The target was a BetR domain-containing protein from Streptomycetaceae.

Target sequence: MTDRDDSVEVRLRGVIKEVLSLTCETHTDLGRALGMPGRLVARRQAGTTQWSVPELGQLAGHWNIPPWCLLSDLPDVLLALPEKRVAELRGAKGHQPVHFKPPTPVAA

Starting binder sequence: SAEEIIEEMKKDLQILFGDFLSEEEISKLLEDSIKAMVEEGEEEAFYNYIKKELEGKVPPEYLSKLKVIVVLMGGQIEEVFKILKAQ

In silico complex, binder last:
Amino acid sequence: MTDRDDSVEVRLRGVIKEVLSLTCETHTDLGRALGMPGRLVARRQAGTTQWSVPELGQLAGHWNIPPWCLLSDLPDVLLALPEKRVAELRGAKGHQPVHFKPPTPVAA
Amino acid sequence: SAEEIIEEMKKDLQILFGDFLSEEEISKLLEDSIKAMVEEGEEEAFYNYIKKELEGKVPPEYLSKLKVIVVLMGGQIEEVFKILKAQ
Repeated sequence: MTDRDDSVEVRLRGVIKEVLSLTCETHTDLGRALGMPGRLVARRQAGTTQWSVPELGQLAGHWNIPPWCLLSDLPDVLLALPEKRVAELRGAKGHQPVHFKPPTPVAA
Repeated sequence: SAEEIIEEMKKDLQILFGDFLSEEEISKLLEDSIKAMVEEGEEEAFYNYIKKELEGKVPPEYLSKLKVIVVLMGGQIEEVFKILKAQ
């Protein structure tokens, strides 16, 4: 019954947490995309530091959604989140770059 | 300074509304919203002006979320208001 968690910042952190769960991104992974250490992502998700509007823009661009979607209720965000983008990010987590190239004959 | 805060607010509005408004439209929207706030003597006039000007320019569902501007930019709005009222 309490409404202590209905602030915009609390909802925003919840949205980000759920999207990270879907994309399988860690705070370090997200930090790399945002140009900050994963520790600073963790501080924002802990509520110690507020997410800024420029950072919301970066998040939105990273996930291919409009910035205002991050401020929406979670079901609306999940509907807007492109399945292709989620698959790309999940694929990057599970697919390491490899030297898959047929051997070239060596004229040594 | 008020100029620095206003420039940050402009960049924030570009992020939030750049899909719907040009840089020039955003600059004017910000200037006019600040003017409305100072003229009416109420911080809420900033939000009310932006909401009024965005009607018909953004999807209606986005308008219902404009209150988040107060949450995310409220500190900037308050500080600009205090500086400009002191003049």

Nothing was measured at the bench; every structure and every effect on binding described here is a model's prediction.

In comparison to the starting sequence, which served as the initial parent, the mutant carrying p.Phe20Asn, p.Tyr62Arg and p.Leu72Val showed a large loss of predicted affinity. In the parent, loop residue Phe20 grazed target Trp68, while on helix 4 Tyr62 rested against that tryptophan and Leu72 against target Val53 and Leu71. The mutant could not be placed reliably on the target. Making two aromatic positions polar and shortening a leucine probably stripped away hydrophobic contact, though no single change could be blamed.

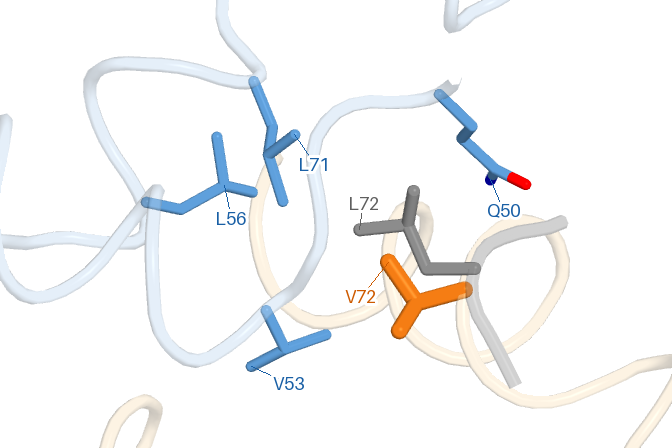
The p.Leu72Val change, overlaid on the parent's pose, with the old side chain in gray, the new one in orange and target Gln50, Val53, Leu56 and Leu71 in blue. The close-ups each come from a single predicted structure, whose polar contacts are dashed; the text follows the consensus of the predictions, so the two can differ.

The single change p.Ile15Val was flagged for a predicted loss of affinity. Ile15, on binder helix 1, had lain against target Val53, Pro54 and Pro67, and with valine there was no dependable model of the complex. Valine is one carbon shorter and may have filled this nonpolar patch less well in the pose that the starting binder adopted.

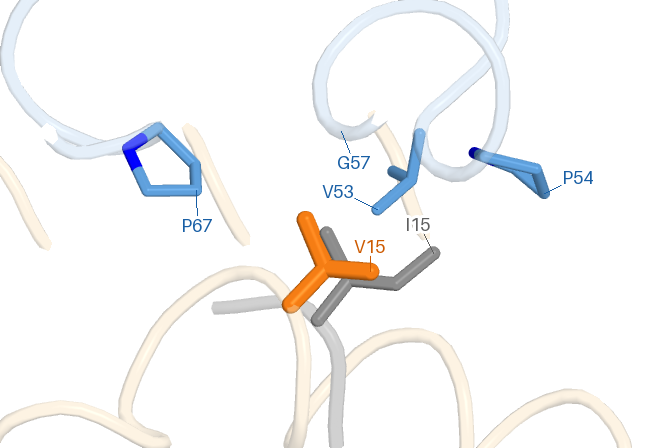
Binder p.Ile15Val beside target Val53, Pro54, Gly57 and Pro67.

Introducing p.Tyr62Leu left the binder about as good as the parent sequence in the predictions. On helix 4, leucine leaned on target Trp68 just as tyrosine had, and binder Ile69 picked up a contact with target Leu71. An aliphatic side chain thus seemed sufficient against the indole ring. With no clear gain, the parent sequence was unchanged.

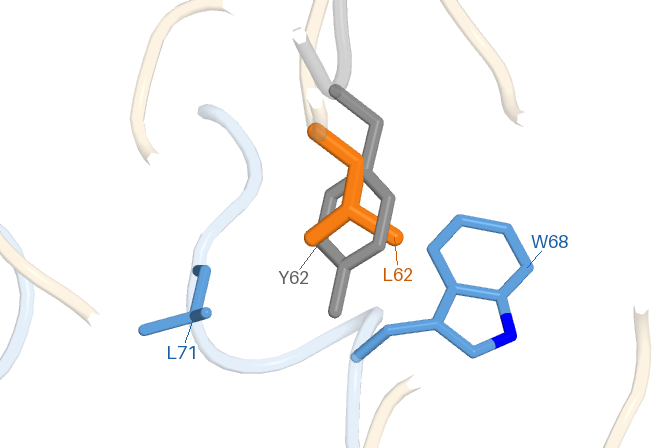
Binder p.Tyr62Leu near target Trp68 and Leu71, with the old binder overlaid on the new pose.

With p.Asp12Arg, predicted binding went down sharply. Asp12 on binder helix 1 had sat against target Val53, whereas the arginine mutant found no convincing pose. The change both reversed the charge and added a much longer side chain next to a hydrophobic target residue. Either could have been responsible, and Asp12 was retained.

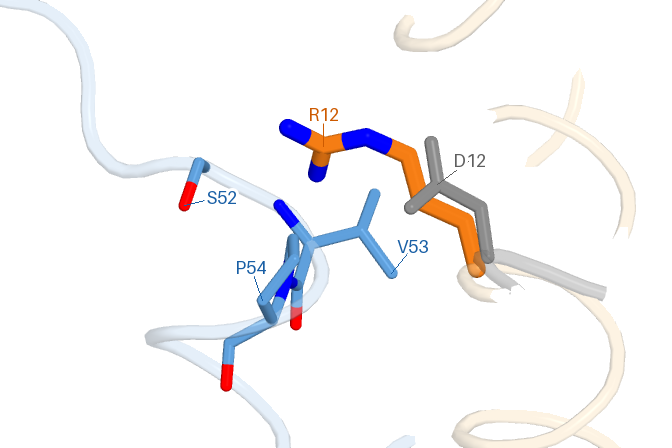
Binder p.Asp12Arg, overlaid on the parent's pose, with target Ser52, Val53 and Pro54.

The p.Leu16Phe mutant was expected to bind about as well as the parent sequence. Leu16 on binder helix 1 had reached only target Val53. The larger ring also reached target Pro67, Trp68 and Leu71, and a backbone hydrogen bond formed with Trp68. The pose shifted, bringing binder Lys65 onto target Trp68 and binder Ile69 onto target Leu71. The contacts did not explain why this broader footprint brought no benefit, and the mutant was set aside.

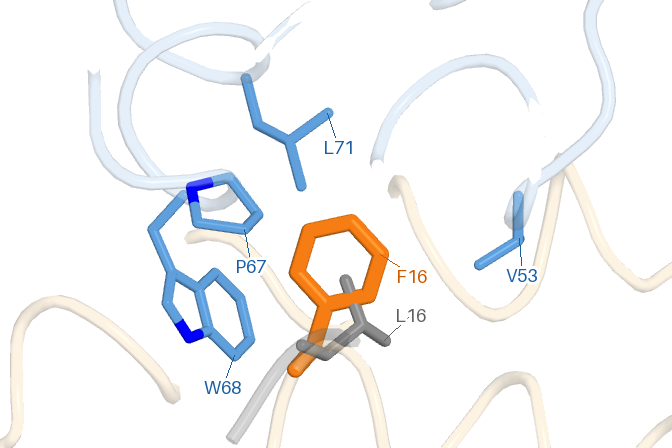
Binder p.Leu16Phe among target Val53, Pro67, Trp68 and Leu71.

As the model saw it, the combination of p.Ile15Lys, p.Tyr62Phe and p.Val71Ser was a large loss for binding. No trustworthy pose emerged. Lysine put a charge where binder Ile15 had met target Val53, Pro54 and Pro67, a plausible penalty on so nonpolar a surface. However, binder position 62 also lost its hydroxyl beside target Trp68, and serine replaced a valine that had brushed target Glu9 and Gln50, so the cause was not isolated.

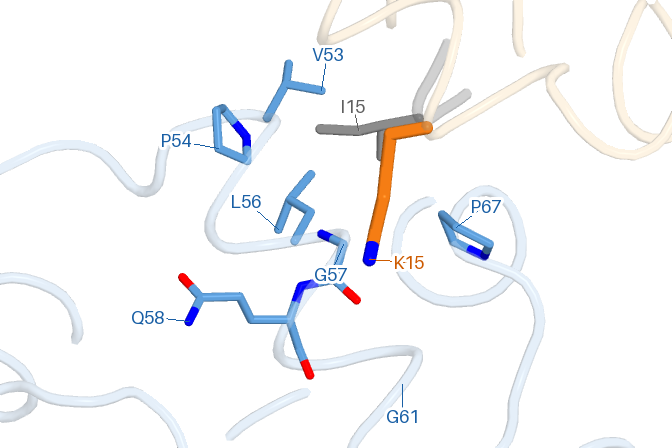
Binder p.Ile15Lys, overlaid on the parent's pose, with target residues including Val53, Pro54, Gly57 and Pro67.

Compared with the parent sequence, the binder carrying p.Phe20Tyr showed a loss of computed affinity. Phe20, in a binder loop, had made only glancing contact with target Trp68, yet the tyrosine mutant could not be positioned with confidence. The extra hydroxyl may have been awkward at the interface or within the binder itself; so light a contact did not account for the result.

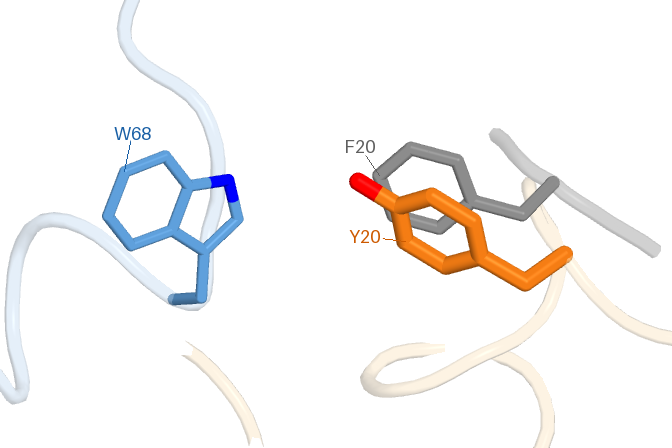
Binder p.Phe20Tyr next to target Trp68.

Together, p.Ile15Val, p.Tyr62Leu and p.Gly74Gln were flagged for a large gain in predicted affinity. The pose shifted. Binder Val15 kept target Val53 and Pro67 but gave up Pro54, binder Leu62 stayed on target Trp68, and binder Glu61 joined it there. Gln74 had no consistent contact with the target, although replacing a glycine could have steadied binder helix 4. Since p.Ile15Val alone had been unfavorable and p.Tyr62Leu alone neutral, the gain presumably came from Gln74 or from the changes acting jointly. This mutant became the parent sequence.

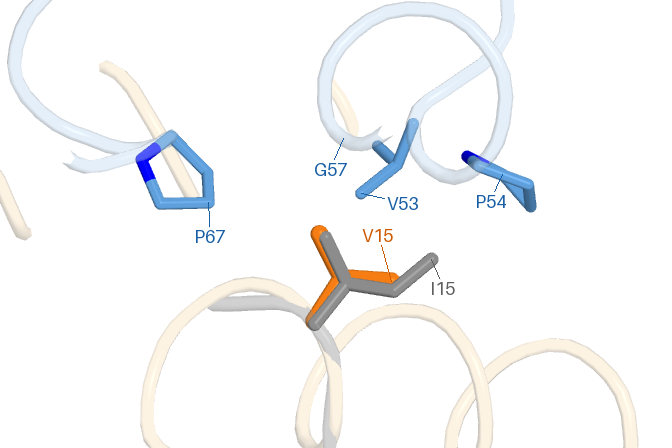
Binder p.Ile15Val with target Val53, Pro54, Gly57 and Pro67.

Adding p.Val68Ser made for a stronger predicted binder. Serine at this helix 4 position touched target Val8 and Leu71, the same partners that valine had, so the contacts offered no explanation. In particular, there was no new hydrogen bond to the target to credit. The change was carried into the parent sequence.

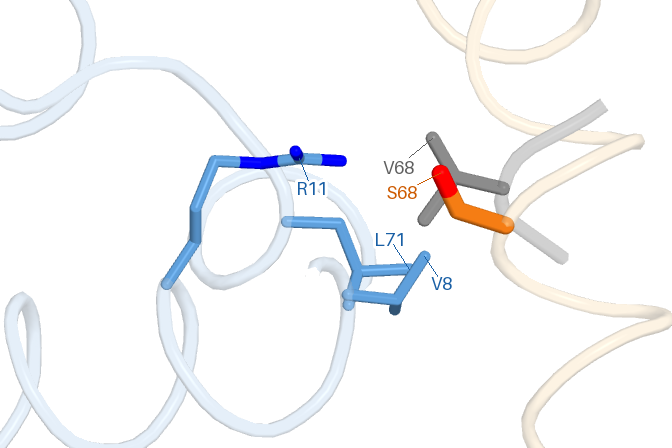
Binder p.Val68Ser facing target Val8, Arg11 and Leu71.

When p.Leu16Phe was made in this parent, predicted binding went up. Binder Leu16 had again touched only target Val53, and phenylalanine extended across target Pro67, Trp68 and Leu71 as well. A broad, flat ring suits such a cluster of aliphatic and aromatic side chains. The same change had been neutral in the starting sequence, which suggested that the intervening changes, perhaps through the shifted pose, let the added contact pay off. Phe16 was kept.

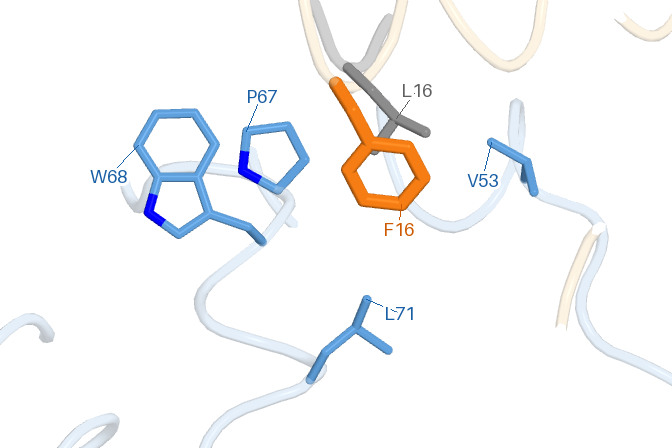
Binder p.Leu16Phe with target Val53, Pro67, Trp68 and Leu71 around it.

The p.Leu62Tyr mutant was expected to bind far less tightly than the parent sequence. The restored tyrosine still lay against target Trp68 and even formed a hydrogen bond to it, so the contacts alone gave no reason for the drop. The two residues had been interchangeable in the starting binder. Possibly the shifted pose, with binder Phe16 and Glu61 now also on that tryptophan, accommodated a bulky ring less easily. Leu62 stayed.

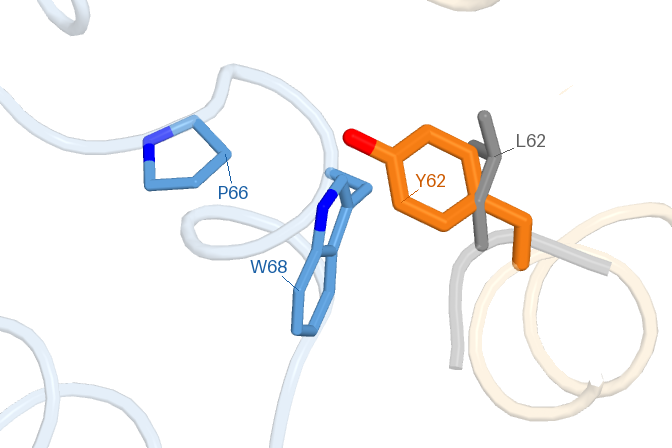
Binder p.Leu62Tyr beside target Pro66 and Trp68.

In the model's view, p.Val15Leu, p.Leu62Glu and p.Ser68Val added up to a heavy loss for binding. The complex no longer had a reliable pose. Leucine altered the shape presented to target Val53 and Pro67, glutamate put a charge in place of a hydrophobic contact with target Trp68, and valine undid the favorable change opposite target Val8 and Leu71. The glutamate was a reasonable suspect, but any of them could have contributed.

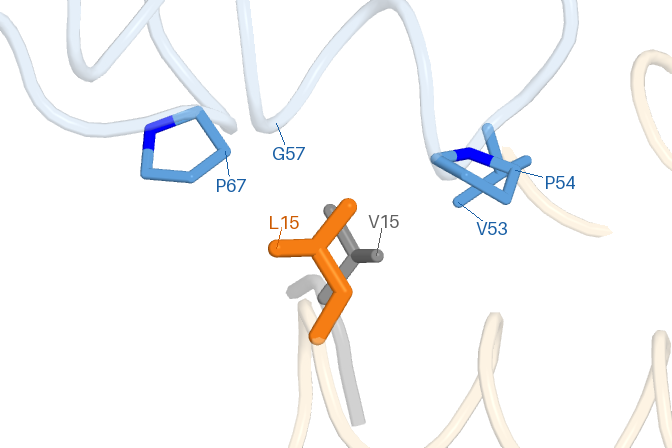
Binder p.Val15Leu near target Val53, Pro54, Gly57 and Pro67.

Relative to the parent sequence, the binder carrying p.Phe16Ile showed a loss of predicted affinity. Isoleucine held on to target Val53 but no longer reached target Pro67, Trp68 or Leu71, much like the original leucine. Hydrophobicity alone was apparently not enough at binder position 16 in this background, where the reach of the ring seemed to matter.

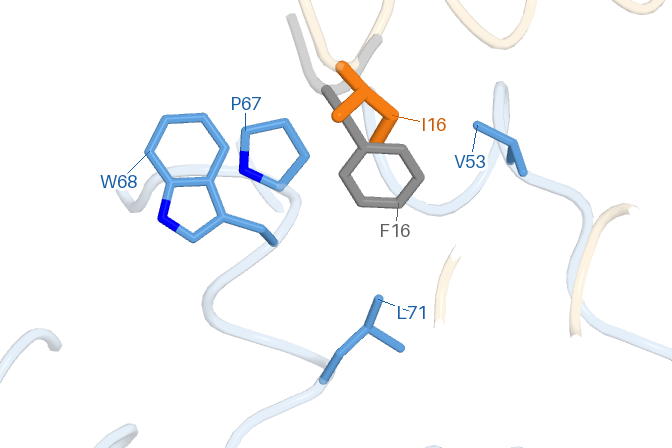
Binder p.Phe16Ile opposite target Val53, Pro67, Trp68 and Leu71.

The mutant combining p.Phe16Leu, p.Leu62Tyr and p.Leu72Gln was flagged for a large loss of computed affinity. Binder Leu16 retained only target Val53, while binder Tyr62 lay on target Trp68 and Leu71. Binder Leu72 had nestled among target Val8, Val53 and Leu71; glutamine instead met target Gln50, Ser52 and Val53, hydrogen bonding to the backbone of Trp51 and Val53.

The pose also moved. Binder Lys65 left target Leu71 and Ser72 and approached the like charge of target Arg11, and target Leu71 lost binder Ser68 while gaining binder Ile69. The changes at positions 16 and 62 were already disfavored individually, so the share due to Gln72 was unknown, but its hydrogen bonds did not rescue the mutant.

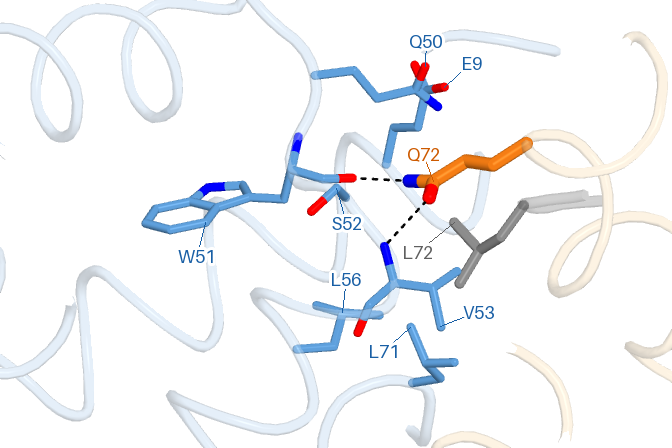
Binder p.Leu72Gln with target residues including Gln50, Trp51, Ser52, Val53 and Leu71.

The change p.Asp12Asn left an about equally good predicted binder. Asparagine rested on target Val53 as aspartate had. The negative charge at this helix 1 position therefore looked dispensable, which suggested that arginine had suffered from its length or its positive charge. The parent sequence kept Asp12.

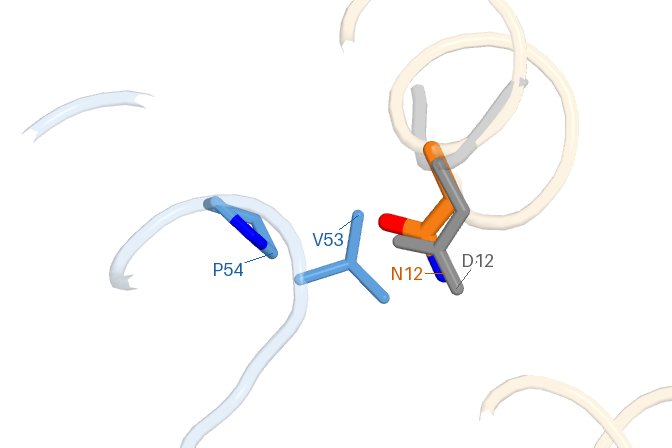
Binder p.Asp12Asn next to target Val53 and Pro54.

With p.Asp12Ile, p.Val15Met and p.Lys65Gln, modelled binding went down steeply. Binder Ile12 remained on target Val53, and binder Met15 added target Gly57 to its contacts with Val53 and Pro67. On helix 4, Gln65 kept target Leu71 and Ser72 but lacked the lysine's contact with Trp68. In addition, binder Phe16 came off target Val53 and binder Leu72 off target Val8. Bulkier side chains on helix 1 may have pried the core contacts apart, though their effect could not be separated from the loss of Lys65.

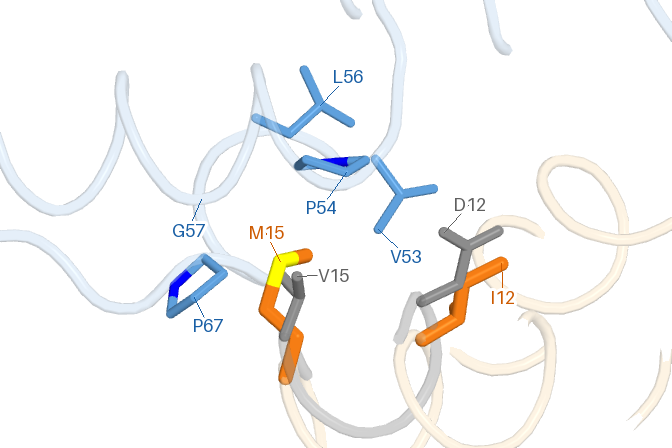
Binder p.Val15Met and p.Asp12Ile with target Val53, Pro54, Leu56, Gly57 and Pro67.

The mutant with p.Lys10Arg, p.Ile50Met and p.Val58Ile was expected to bind about as tightly as the parent sequence. These binder positions, in helix 1, helix 3 and a loop respectively, had no persistent contact with the target before or after. Conservative changes away from the interface appeared to be tolerated, and none was adopted.

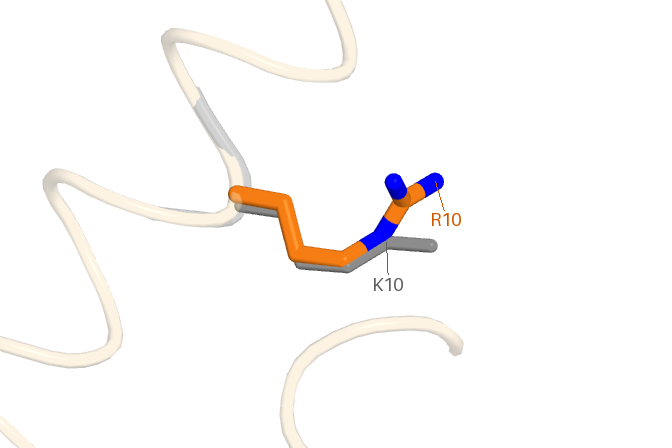
Binder p.Lys10Arg, with no target residue near enough to be drawn.

As far as the model could tell, p.Glu61Ser was a non-event for binding. Glu61 on binder helix 4 had leaned against target Trp68, and serine made a hydrogen bond to it instead. One modest interaction may simply have replaced another, and the parent sequence kept Glu61.

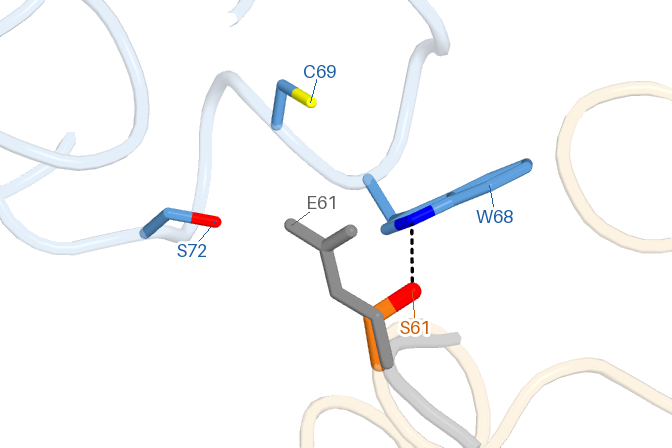
Binder p.Glu61Ser near target Trp68, Cys69 and Ser72.

In comparison to the parent sequence, the binder carrying p.Ser68Ile showed essentially no change in predicted affinity. Isoleucine touched target Val8 and Leu71 as serine had, and binder Ile69 gained a contact with target Leu71. Because a larger hydrophobic residue did about as well, serine's earlier advantage over valine could not be put down simply to small size or polarity. Ser68 was retained.

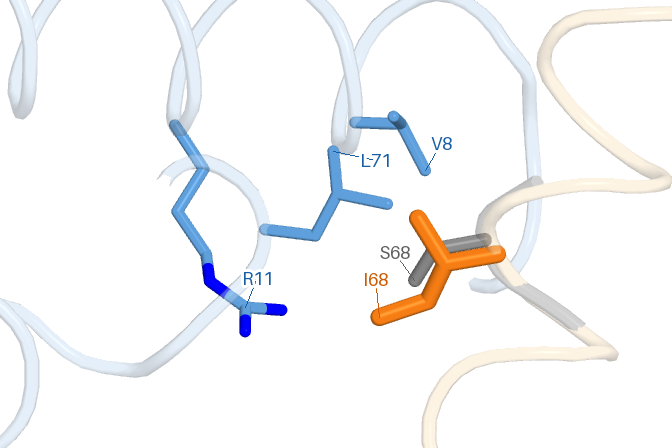
Binder p.Ser68Ile facing target Val8, Arg11 and Leu71.

The best design overall carried p.Ile15Val, p.Leu16Phe, p.Tyr62Leu, p.Val68Ser and p.Gly74Gln. It ranked far above the starting binder in the predictions, and its interface was modelled with confidence.

Final binder sequence: SAEEIIEEMKKDLQVFFGDFLSEEEISKLLEDSIKAMVEEGEEEAFYNYIKKELEGKVPPELLSKLKSIVVLMQGQIEEVFKILKAQ

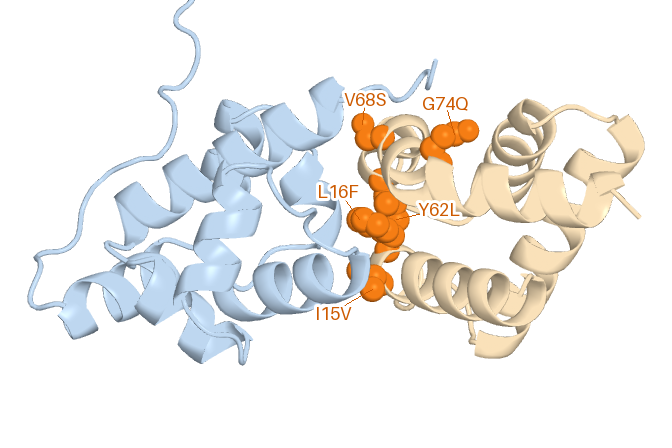
The whole final complex, with the target in pale blue, the binder in pale orange and the side chains that differ from the start as orange spheres.

Taken together, the predictions favored a binder whose helices 1 and 4 covered the hydrophobic surface formed by target Val8, Val53, Pro67, Trp68 and Leu71. On helix 1, that meant phenylalanine at position 16, spanning target Val53, Pro67, Trp68 and Leu71, and a short polar residue, aspartate or asparagine, at position 12. Binder position 15 suited a beta-branched hydrophobic residue: isoleucine in the starting background, or valine in the company of Leu62 and Gln74.

On helix 4, the favored design set Leu62 against target Trp68, supported by binder Glu61, Lys65 and the loop's Phe20. Binder Leu72 bridged target Val8, Val53 and Leu71, and binder Val71 met target Asp5 and Val8, although positions 65, 71 and 72 were never changed alone. Binder position 61 accepted serine, and position 68 did about equally well with serine or isoleucine.

The predictions argued against arginine at binder position 12, tyrosine at 20 and, once the pose had shifted, tyrosine at 62 or leucine or isoleucine at 16. Charges at 15 or 62, longer side chains at 15 and smaller or polar residues at 72 appeared only in poorly ranked combinations, so they were suspect without being individually established. Extra contacts or hydrogen bonds did not guarantee better predicted binding, and the value of a side chain depended on the sequence around it.